# Fitting a nanobody to the helical surface of EspC

A helical surface that mixes greasy and charged side chains poses a chemical problem: a binder must cover the nonpolar parts without burying charges that have no partner. Our target, the excreted virulence factor EspC from Micromonospora, presents such a surface, with leucines and alanines lying among lysine, arginine and aspartate.

Target sequence: MPPPDGLTEDQLKVATDALRKDAKEWLRWSHTLYTASQTAAGLTLRGGEMCVLSEMIGLPDLYAAVKQQAAELALAGAATFLDVSDALILAARYYDESDQNARQRLTPR

Starting nanobody: QVQLVESGGGLVQAEGSLRLSCLVSGDTSYYRYIGWYRQAPGKQREFVARIHFLGRTEYADSVRGRFTISKDNSKKTLYLQMGSLQPEDTAVYYCRLEADEDYWGQGTQVTVSS

Computed backbone of the complex, before any changes:
């Protein structure tokens, strides 16, 4: 006779494992965006190779403005992805079956 | 495979200062936060301060303005600069790295005498 309807211990573990797996991916995406932000912030046009015409039309200033906006967007995305990852971890902890051991995760033994 | 080793604890007079260090070794490619918790005798472990990998810091209300958390990525070391210490700051201070799993150090004793 199969067990009654509802979440079994195994189904709950599968769900919390999935939440933690998703949290890992969002964390990795957050680190990727952070790296992209740093890469964008480090980009420069080579100074001695800029032609006079491109300087007259403001290309170096435009390039700097565009790269700064890209770096800021990537950094904001990294922060948002970290927040998503944190929320998934908190959700998984809410559903953990470890009752008294929650106190042990905060105290040394 | 992450190890955390605290140092810098000791005995200090009230209103004194102390700097804790936490040396991080192992693979820390994808951590969320690294920070400090403390546990006084007979009390539960409580949050002190943490810094996320993007650089934002968070402090417990009880230490805001007196403690400063910082990290040196080149030395793989987390710091806690504790100023204006009071006897209620007496505790074992633990370094914690929050990643896929939580990693804890062994703790370092800080004792503030009046």
């Amino acid at each position: 006779m199969p067990p009654p309807d509802g979440l079994t211990e195994d189904q709950l573990k599968v769900a919390t494992d999935a939440l933690r797996k998703d949290a890992k991916e969002w964390l990795r995406w957050s680190h990727t965006l952070y790296t992209a932000s740093q890469t964008a912030a480090g980009l420069t046009l080579r100074g001695g190779e800029m032609c006079v015409l491109s300087e007259m039309i403001g290309l170096p200033d435009l390039y700097a403005a565009v790269k700064q906006q890209a770096a800021e967007l990537a950094l904001a995305g990294a922060a948002t992805f970290l927040d998503v990852s944190d929320a998934l971890i908190l959700a998984a902890r809410y559903y953990d079956e470890s009752d008294q051991n929650a106190r042990q995760r905060l105290t040394p033994r | 495979q992450v190890q955390l080793v605290e140092s810098g604890g000791g005995l200090v007079q009230a209103e004194g200062s102390l700097r804790l260090s936490c040396l991080v070794s192992g693979d820390t490619s994808y951590y969320r936060y690294i920070g400090w918790y403390r546990q006084a005798p007979g009390k539960q472990r409580e949050f002190v301060a943490r810094i996320h990998f993007l650089g934002r810091t968070e402090y417990a209300d009880s230490v805001r303005g007196r403690f400063t958390i910082s990290k040196d990525n080149s030395k793989k070391t987390l710091y806690l600069q504790m100023g204006s210490l009071q006897p209620e700051d007496t505790a074992v201070y633990y370094c914690r790295l929050e990643a896929d799993e939580d990693y804890w150090g062994q703790g370092t004793q800080v004792t503030v005498s009046s």

All structures and binding outcomes here are computed predictions, not assay results. Residues are numbered sequentially along each chain, not by an antibody scheme, and CDR1 to CDR3 are the nanobody's binding loops. Each mutant is made from the best design so far, initially the starting nanobody.

## 1. Mutant F53R

Phe53, in the binder's CDR2, rests against target Ser30, His31, Tyr34 and Leu82. In the prediction, the F53R variant looks like a far worse binder than the starting design. No reliable pose emerges, probably because a flexible, charged side chain suits this largely nonpolar patch poorly.

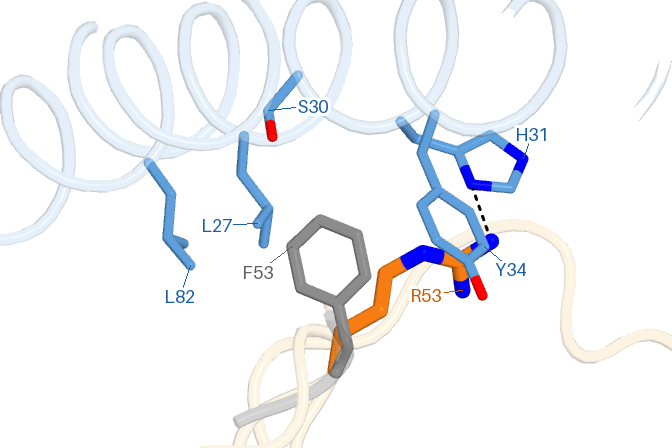
F53R beside target Ser30, His31, Tyr34 and Leu82, with the old side chain gray, the new one orange and target residues blue. Here and below, any dashes link polar atoms that lie close in one sampled model; some don't hold up in repeat predictions, and the text doesn't count them.

## 2. Mutant Y30F

Binder Tyr30, in CDR1, lies against target Arg28 and His31. Incorporating Y30F is predicted to leave affinity about the same. Phenylalanine keeps both contacts, suggesting that the hydroxyl adds little. Tyr30 stays.

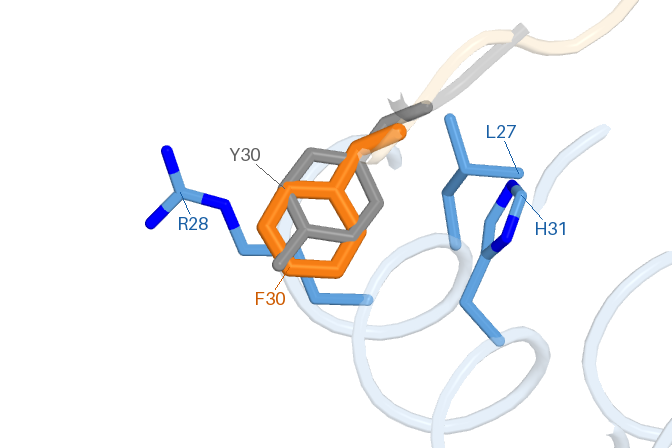
Y30F with target Leu27, Arg28 and His31.

## 3. Mutant F53S

Serine replaces binder Phe53, removing the ring that meets target Ser30, His31, Tyr34 and Leu82. In this variant, predicted recognition of the target is far poorer than in the starting design. The nanobody cannot be placed with confidence; serine is presumably too small and polar to cover the patch.

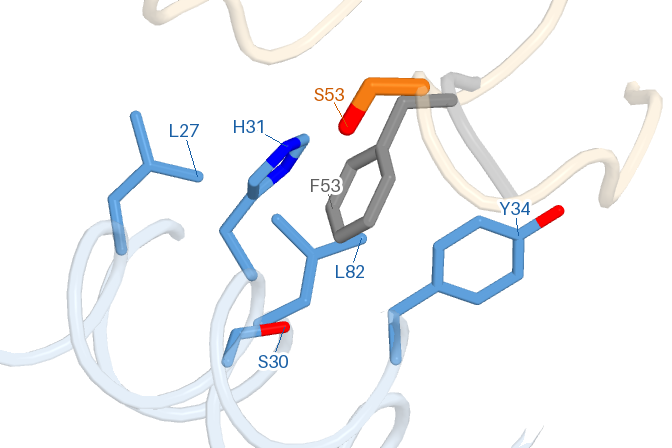
F53S with target Ser30, His31, Tyr34 and Leu82.

## 4. Mutant Y30M, R32Y, R56V

Binder Tyr30 touches target Arg28 and His31. Arg32, also in CDR1, contacts target Leu27 and Ile89, hydrogen-bonds to Ser85 and the Ala23 backbone, and forms a salt bridge with Asp86. Arg56 in CDR2 pairs with target Asp83.

Against the starting design, computed binding is weaker, and the pose is uncertain. Removing the partners of both aspartates is a plausible cause, but no single mutation can be blamed.

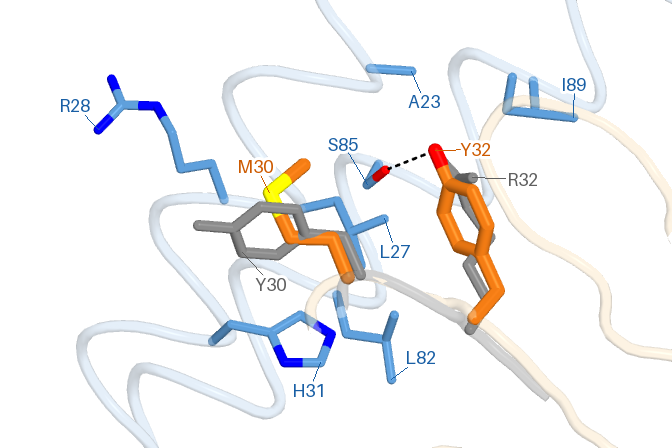
R32Y and Y30M with target Ala23, Leu27, Arg28, His31, Ser85 and Ile89.

## 5. Mutant R32L, F53L, L54E

Binder Arg32 pairs with target Asp86, Phe53 covers the patch around target His31, and Leu54 in CDR2 touches target Tyr34, Ala78 and Ala79. Modeling suggests that these mutations together greatly loosen binding. No dependable pose remains. A lost salt bridge, a missing ring and an acid facing nonpolar residues could all contribute.

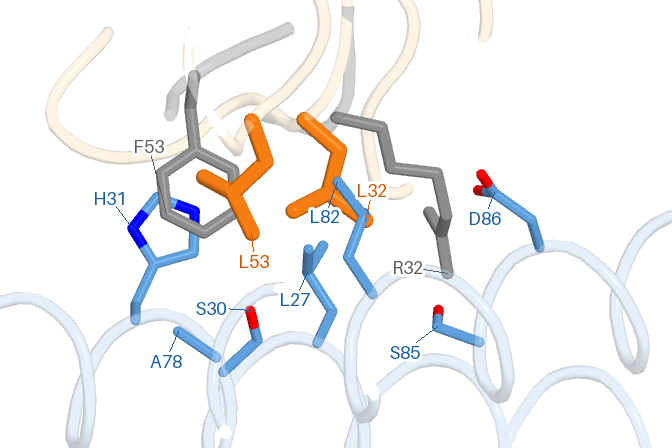
R32L and F53L, laid onto the earlier design's pose, with target Leu27, His31, Leu82 and Asp86.

## 6. Mutant D102E

Binder Asp102, in CDR3, makes no lasting contact with the target. The modeled D102E variant looks like neither a better nor a worse binder than the starting design. Glutamate keeps the charge and also finds no partner, which likely explains the tie. The starting design remains the best so far.

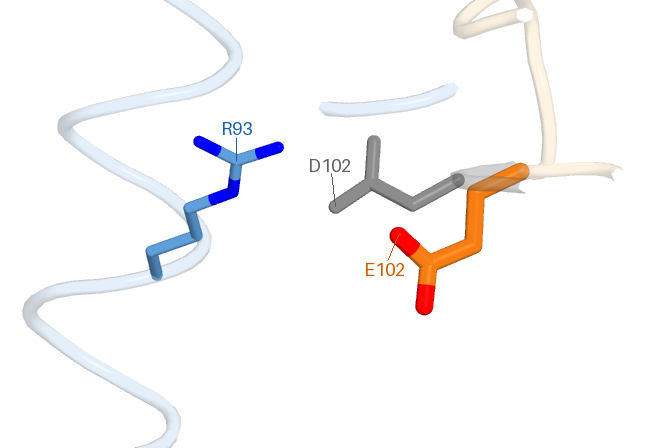
D102E with target Arg93.

## 7. Mutant L54M

Binder Leu54 sits against target Tyr34, Ala78 and Ala79. Incorporating L54M is expected to boost affinity. Methionine keeps those contacts and reaches target Leu82, while elsewhere binder Asp100 gains a salt bridge with target Lys24. A longer, unbranched nonpolar chain may follow this surface more closely. L54M is carried forward.

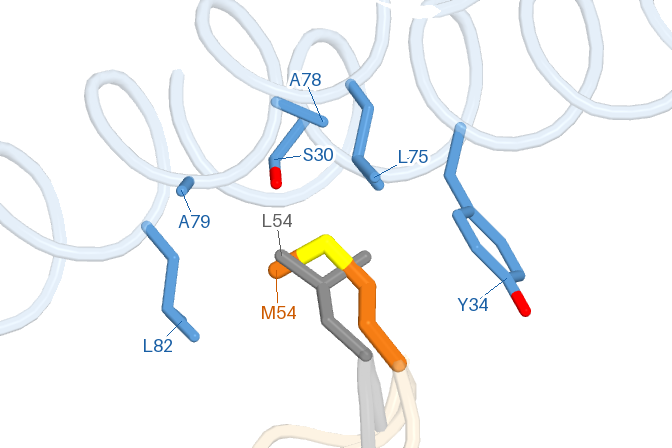
L54M with target Tyr34, Ala78, Ala79 and Leu82.

## 8. Mutant Y30T

Threonine replaces binder Tyr30, whose ring leans on target Arg28 and His31. Predicted recognition is improved over the best design so far.

Thr30 touches target Lys24 and Arg28. Binder Asp27 now forms a salt bridge with that arginine, binder Ser29 hydrogen-bonds to it, and binder Tyr31 settles against target His31. In exchange, binder Arg32 leaves target Ile89 and binder Tyr33 leaves target Asp86. The compact side chain may let CDR1 fit around Arg28. Y30T is kept alongside L54M.

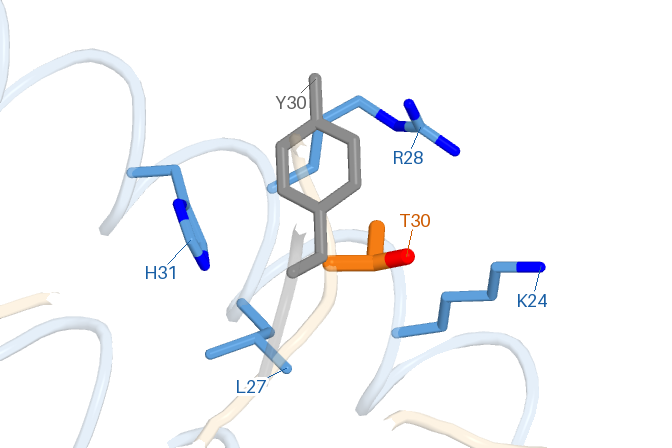
Y30T with target Lys24, Leu27, Arg28 and His31.

## 9. Mutant H52N

Binder His52, in CDR2, only grazes target Leu82. H52N and the best design so far are about equivalent in predicted binding. Asn52 sits more fully against Leu82 and binder Tyr33 regains target Asp86, but CDR1's polar bonds to target Arg28 disappear. Gains and losses may cancel, and His52 stays.

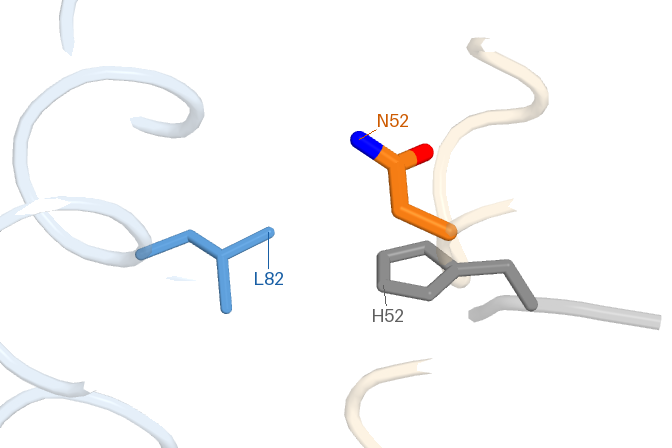
H52N with target Leu82.

## 10. Mutant S29P, Y31W, R32K

In CDR1, Ser29 hydrogen-bonds to target Arg28, Tyr31 holds target His31, and Arg32 meets target Leu27, Ser85 and Asp86. The modeled complex suggests that this combination loosens binding.

Pro29 has no stable contact, Trp31 keeps only a backbone hydrogen bond, and Lys32 retains the salt bridge but trades target Leu27 and Ser85 for Leu82. Binder Asp27 also loses target Arg28. A thinner polar network may be responsible, though the mutations cannot be separated.

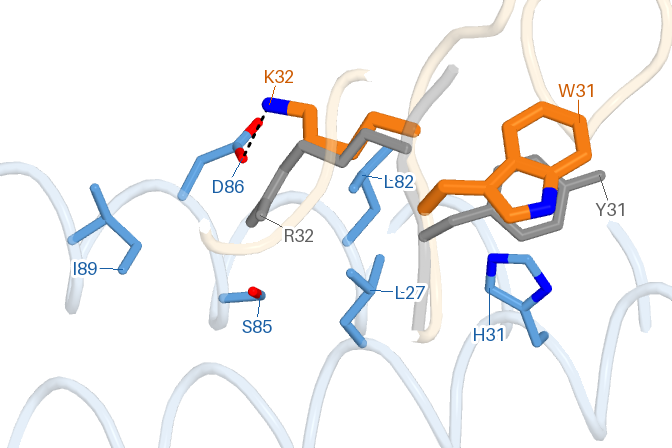
R32K and Y31W with target Leu27, His31, Leu82, Ser85 and Asp86.

## 11. Mutant F53S

F53S recurs, now alongside Thr30 and Met54, where the binder's ring touches target Leu27 as well as Ser30, His31, Tyr34 and Leu82. The variant is predicted to be a far worse binder than the best design so far. Again there is no trustworthy pose, suggesting that the gains elsewhere cannot replace this ring.

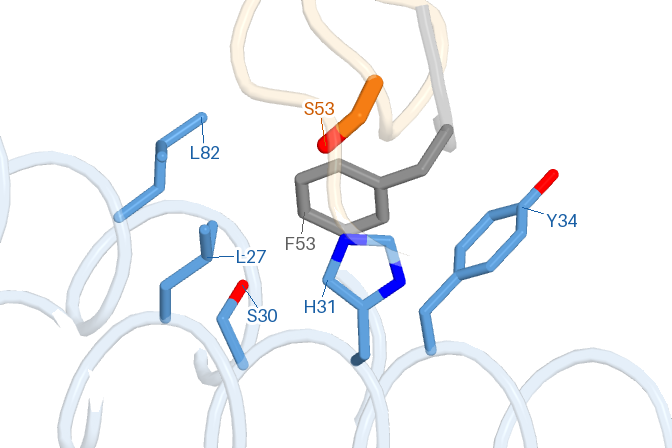
F53S with target Leu27, Ser30, His31, Tyr34 and Leu82.

## 12. Mutant E98Y

Binder Glu98, in CDR3, has no persistent target partner. Incorporating E98Y is not expected to alter affinity appreciably. Tyrosine finds no partner either, probably why so different a side chain matters so little. Glu98 stays.

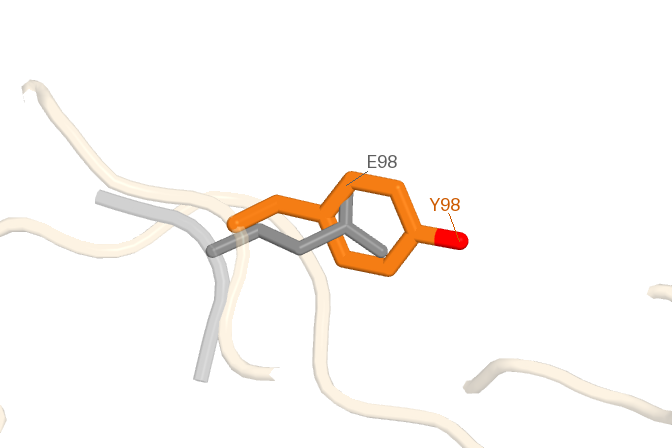
E98Y, with no target residue close enough to be drawn.

## 13. Mutant D27L

Binder Asp27 forms a salt bridge with target Arg28. In the D27L variant, computed recognition is far poorer than in the best design so far. The leucine makes no lasting contact and the nanobody shifts. Although some contacts form elsewhere, binder Ser29 and Thr30 both release Arg28, so the charge pair probably steadied this stretch of CDR1.

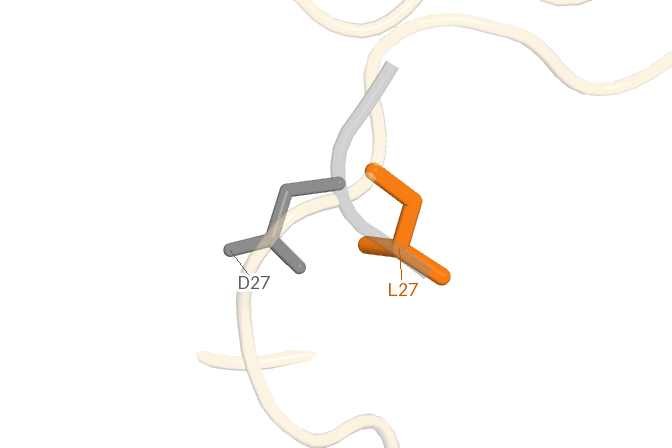
D27L, with the old binder laid onto the new pose and no target residue near enough to be drawn.

## 14. Mutant S29A, T30F, F53Y

Binder Ser29 bonds to target Arg28, Thr30 touches target Lys24 and Arg28, and Phe53 covers the patch including target Leu27 and Leu82. Versus the best design so far, predicted binding is weaker.

Ala29 loses its contact, and Phe30 lies against target Arg28 and His31. Tyr53 gains hydrogen bonds to target Ser30 and His31 but leaves both leucines, and binder Asp27 loses its salt bridge. The new bonds apparently do not repay the combined losses.

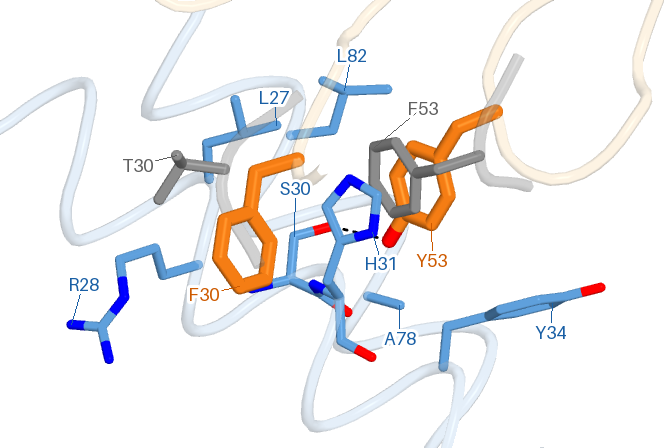
F53Y and T30F with target Leu27, Arg28, Ser30, His31, Tyr34 and Leu82.

## 15. Mutant Y31S

Binder Tyr31 rests on target His31 and makes a backbone hydrogen bond with it. The modeled complex suggests that Y31S greatly loosens binding. Serine keeps the backbone bond but not the packing, and CDR1's polar links to target Arg28 vanish. The ring may both cover His31 and support the loop's shape.

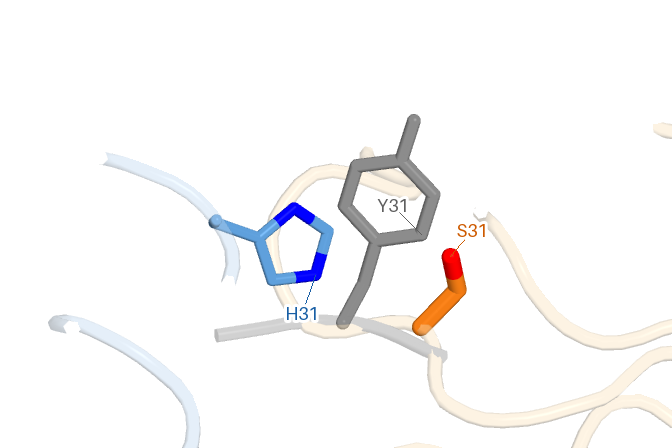
Y31S with target His31.

## 16. Mutant R32W

Binder Arg32 lies along target Leu27, hydrogen-bonds to Ser85 and pairs with Asp86. In the model, R32W looks like a far worse binder than the best design so far. Tryptophan touches target Ala23, Lys24, Leu27 and Ile89 and still bonds to Ser85, but the salt bridges to target Asp86 and Arg28 are gone. Broader packing seems a poor substitute for charge pairing here.

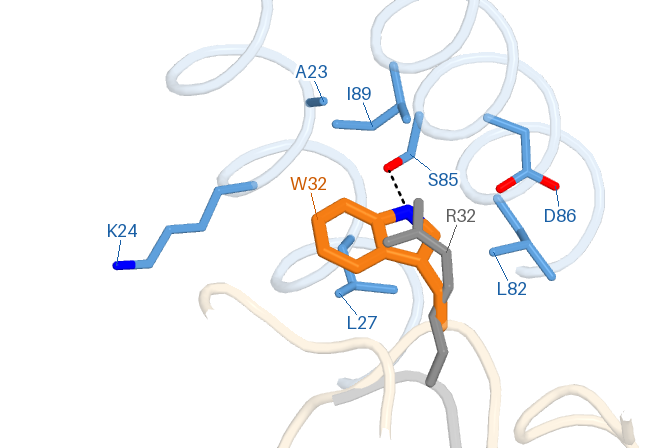
R32W with target Ala23, Lys24, Leu27, Ser85, Asp86 and Ile89.

## 17. Mutant T30S

Binder Thr30 contacts target Lys24 and Arg28. Incorporating T30S, which removes a methyl group, is predicted to reduce affinity. Serine merely brushes target Leu27 and His31, and the loop's polar bonds to Arg28 are lost. Since tyrosine also fares worse than threonine, this position seems to favor a compact side chain with enough bulk to pack.

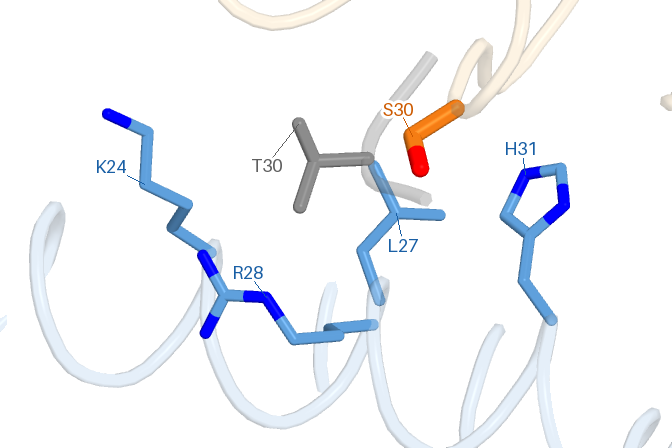
T30S with target Lys24, Leu27, Arg28 and His31.

## 18. Mutant D27I, Y31E, R32K

Binder Asp27, Tyr31 and Arg32 engage target Arg28, His31 and Asp86, respectively. In this variant, modeled recognition is poorer than in the best design so far.

Ile27 finds no partner and Glu31 keeps only the backbone bond, whereas Lys32 preserves arginine's contacts and adds target Leu82. The losses echo those of D27L and Y31S, though the contacts do not explain why this combination suffers less than either.

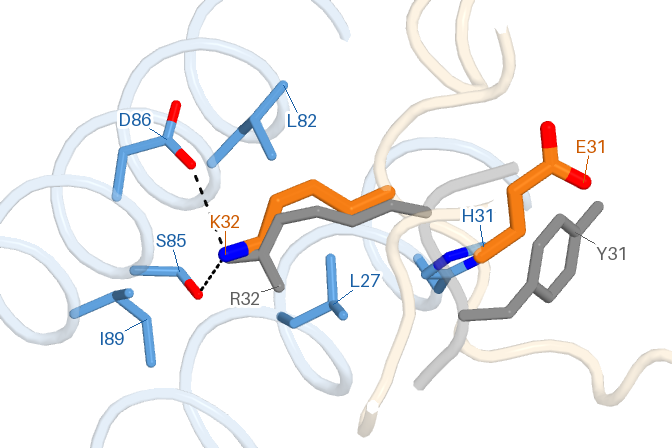
R32K and Y31E with target Leu27, His31, Leu82, Ser85 and Asp86.

## 19. Mutant H52N, E98Y, D100L

Binder His52 skims target Leu82, Glu98 has no stable contact, and Asp100 in CDR3 pairs with target Lys24. Versus the best design so far, predicted binding is stronger, and all three mutations are kept.

The pose shifts. Asn52 meets target Leu82, Tyr98 remains unengaged, and Leu100 lies against target Ala23 and Lys24, with a backbone hydrogen bond to Arg93. Binder Arg32 gains target Leu82 and Ile89 but nears the like charge of Arg93, while CDR1 gives up its polar bonds to target Arg28.

H52N and E98Y were each neutral alone, which points toward the new nonpolar packing of Leu100. However, D100L is never tried alone, so the gain may need the combination.

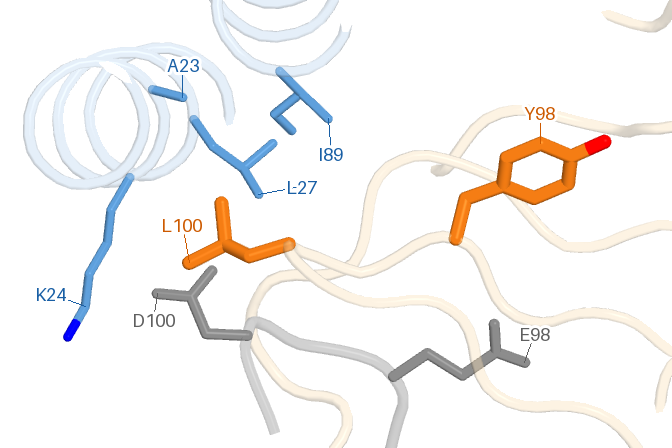
D100L and E98Y with target Ala23, Lys24, Leu27 and Ile89.

## What this target wants from a binder

The best design overall is mutant 19, carrying Y30T, H52N, L54M, E98Y and D100L. It is predicted to bind far better than the starting nanobody, with a confidently modeled interface.

Final sequence: QVQLVESGGGLVQAEGSLRLSCLVSGDTSTYRYIGWYRQAPGKQREFVARINFMGRTEYADSVRGRFTISKDNSKKTLYLQMGSLQPEDTAVYYCRLYALEDYWGQGTQVTVSS

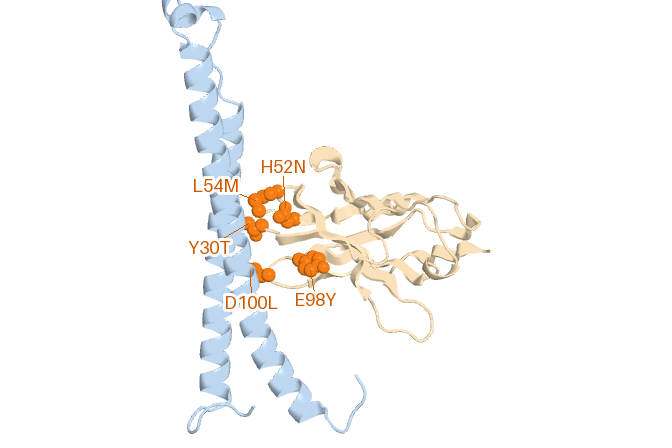
The whole final complex, with the target pale blue, the binder pale orange and side chains that differ from the start as orange spheres.

The predictions favor a nonpolar center supplied by CDR2: phenylalanine at binder position 53 against target Ser30, His31, Tyr34 and Leu82, and methionine at 54 extending over target Ala78 and Ala79. In CDR1, they favor Tyr31 beside target His31, and Arg32, which combines packing with a salt bridge to target Asp86. Binder Tyr33 also hydrogen-bonds to that aspartate in the final model.

Preferences at the edges appear to depend on the pose. Binder Asp27 and Thr30 are favored while CDR1 engages target Arg28, but those contacts are absent from the final model. There, CDR3 places Leu100 against target Ala23 and Lys24 and pairs Asp102 with target Arg93, although binder Arg32 and Arg96 sit close to that same positive charge.

The predictions argue against serine or arginine at binder position 53, serine at 30 or 31, tryptophan at 32 and leucine at 27. They favor added nonpolar contact where it leaves the Phe53 patch and the Arg32 salt bridge intact.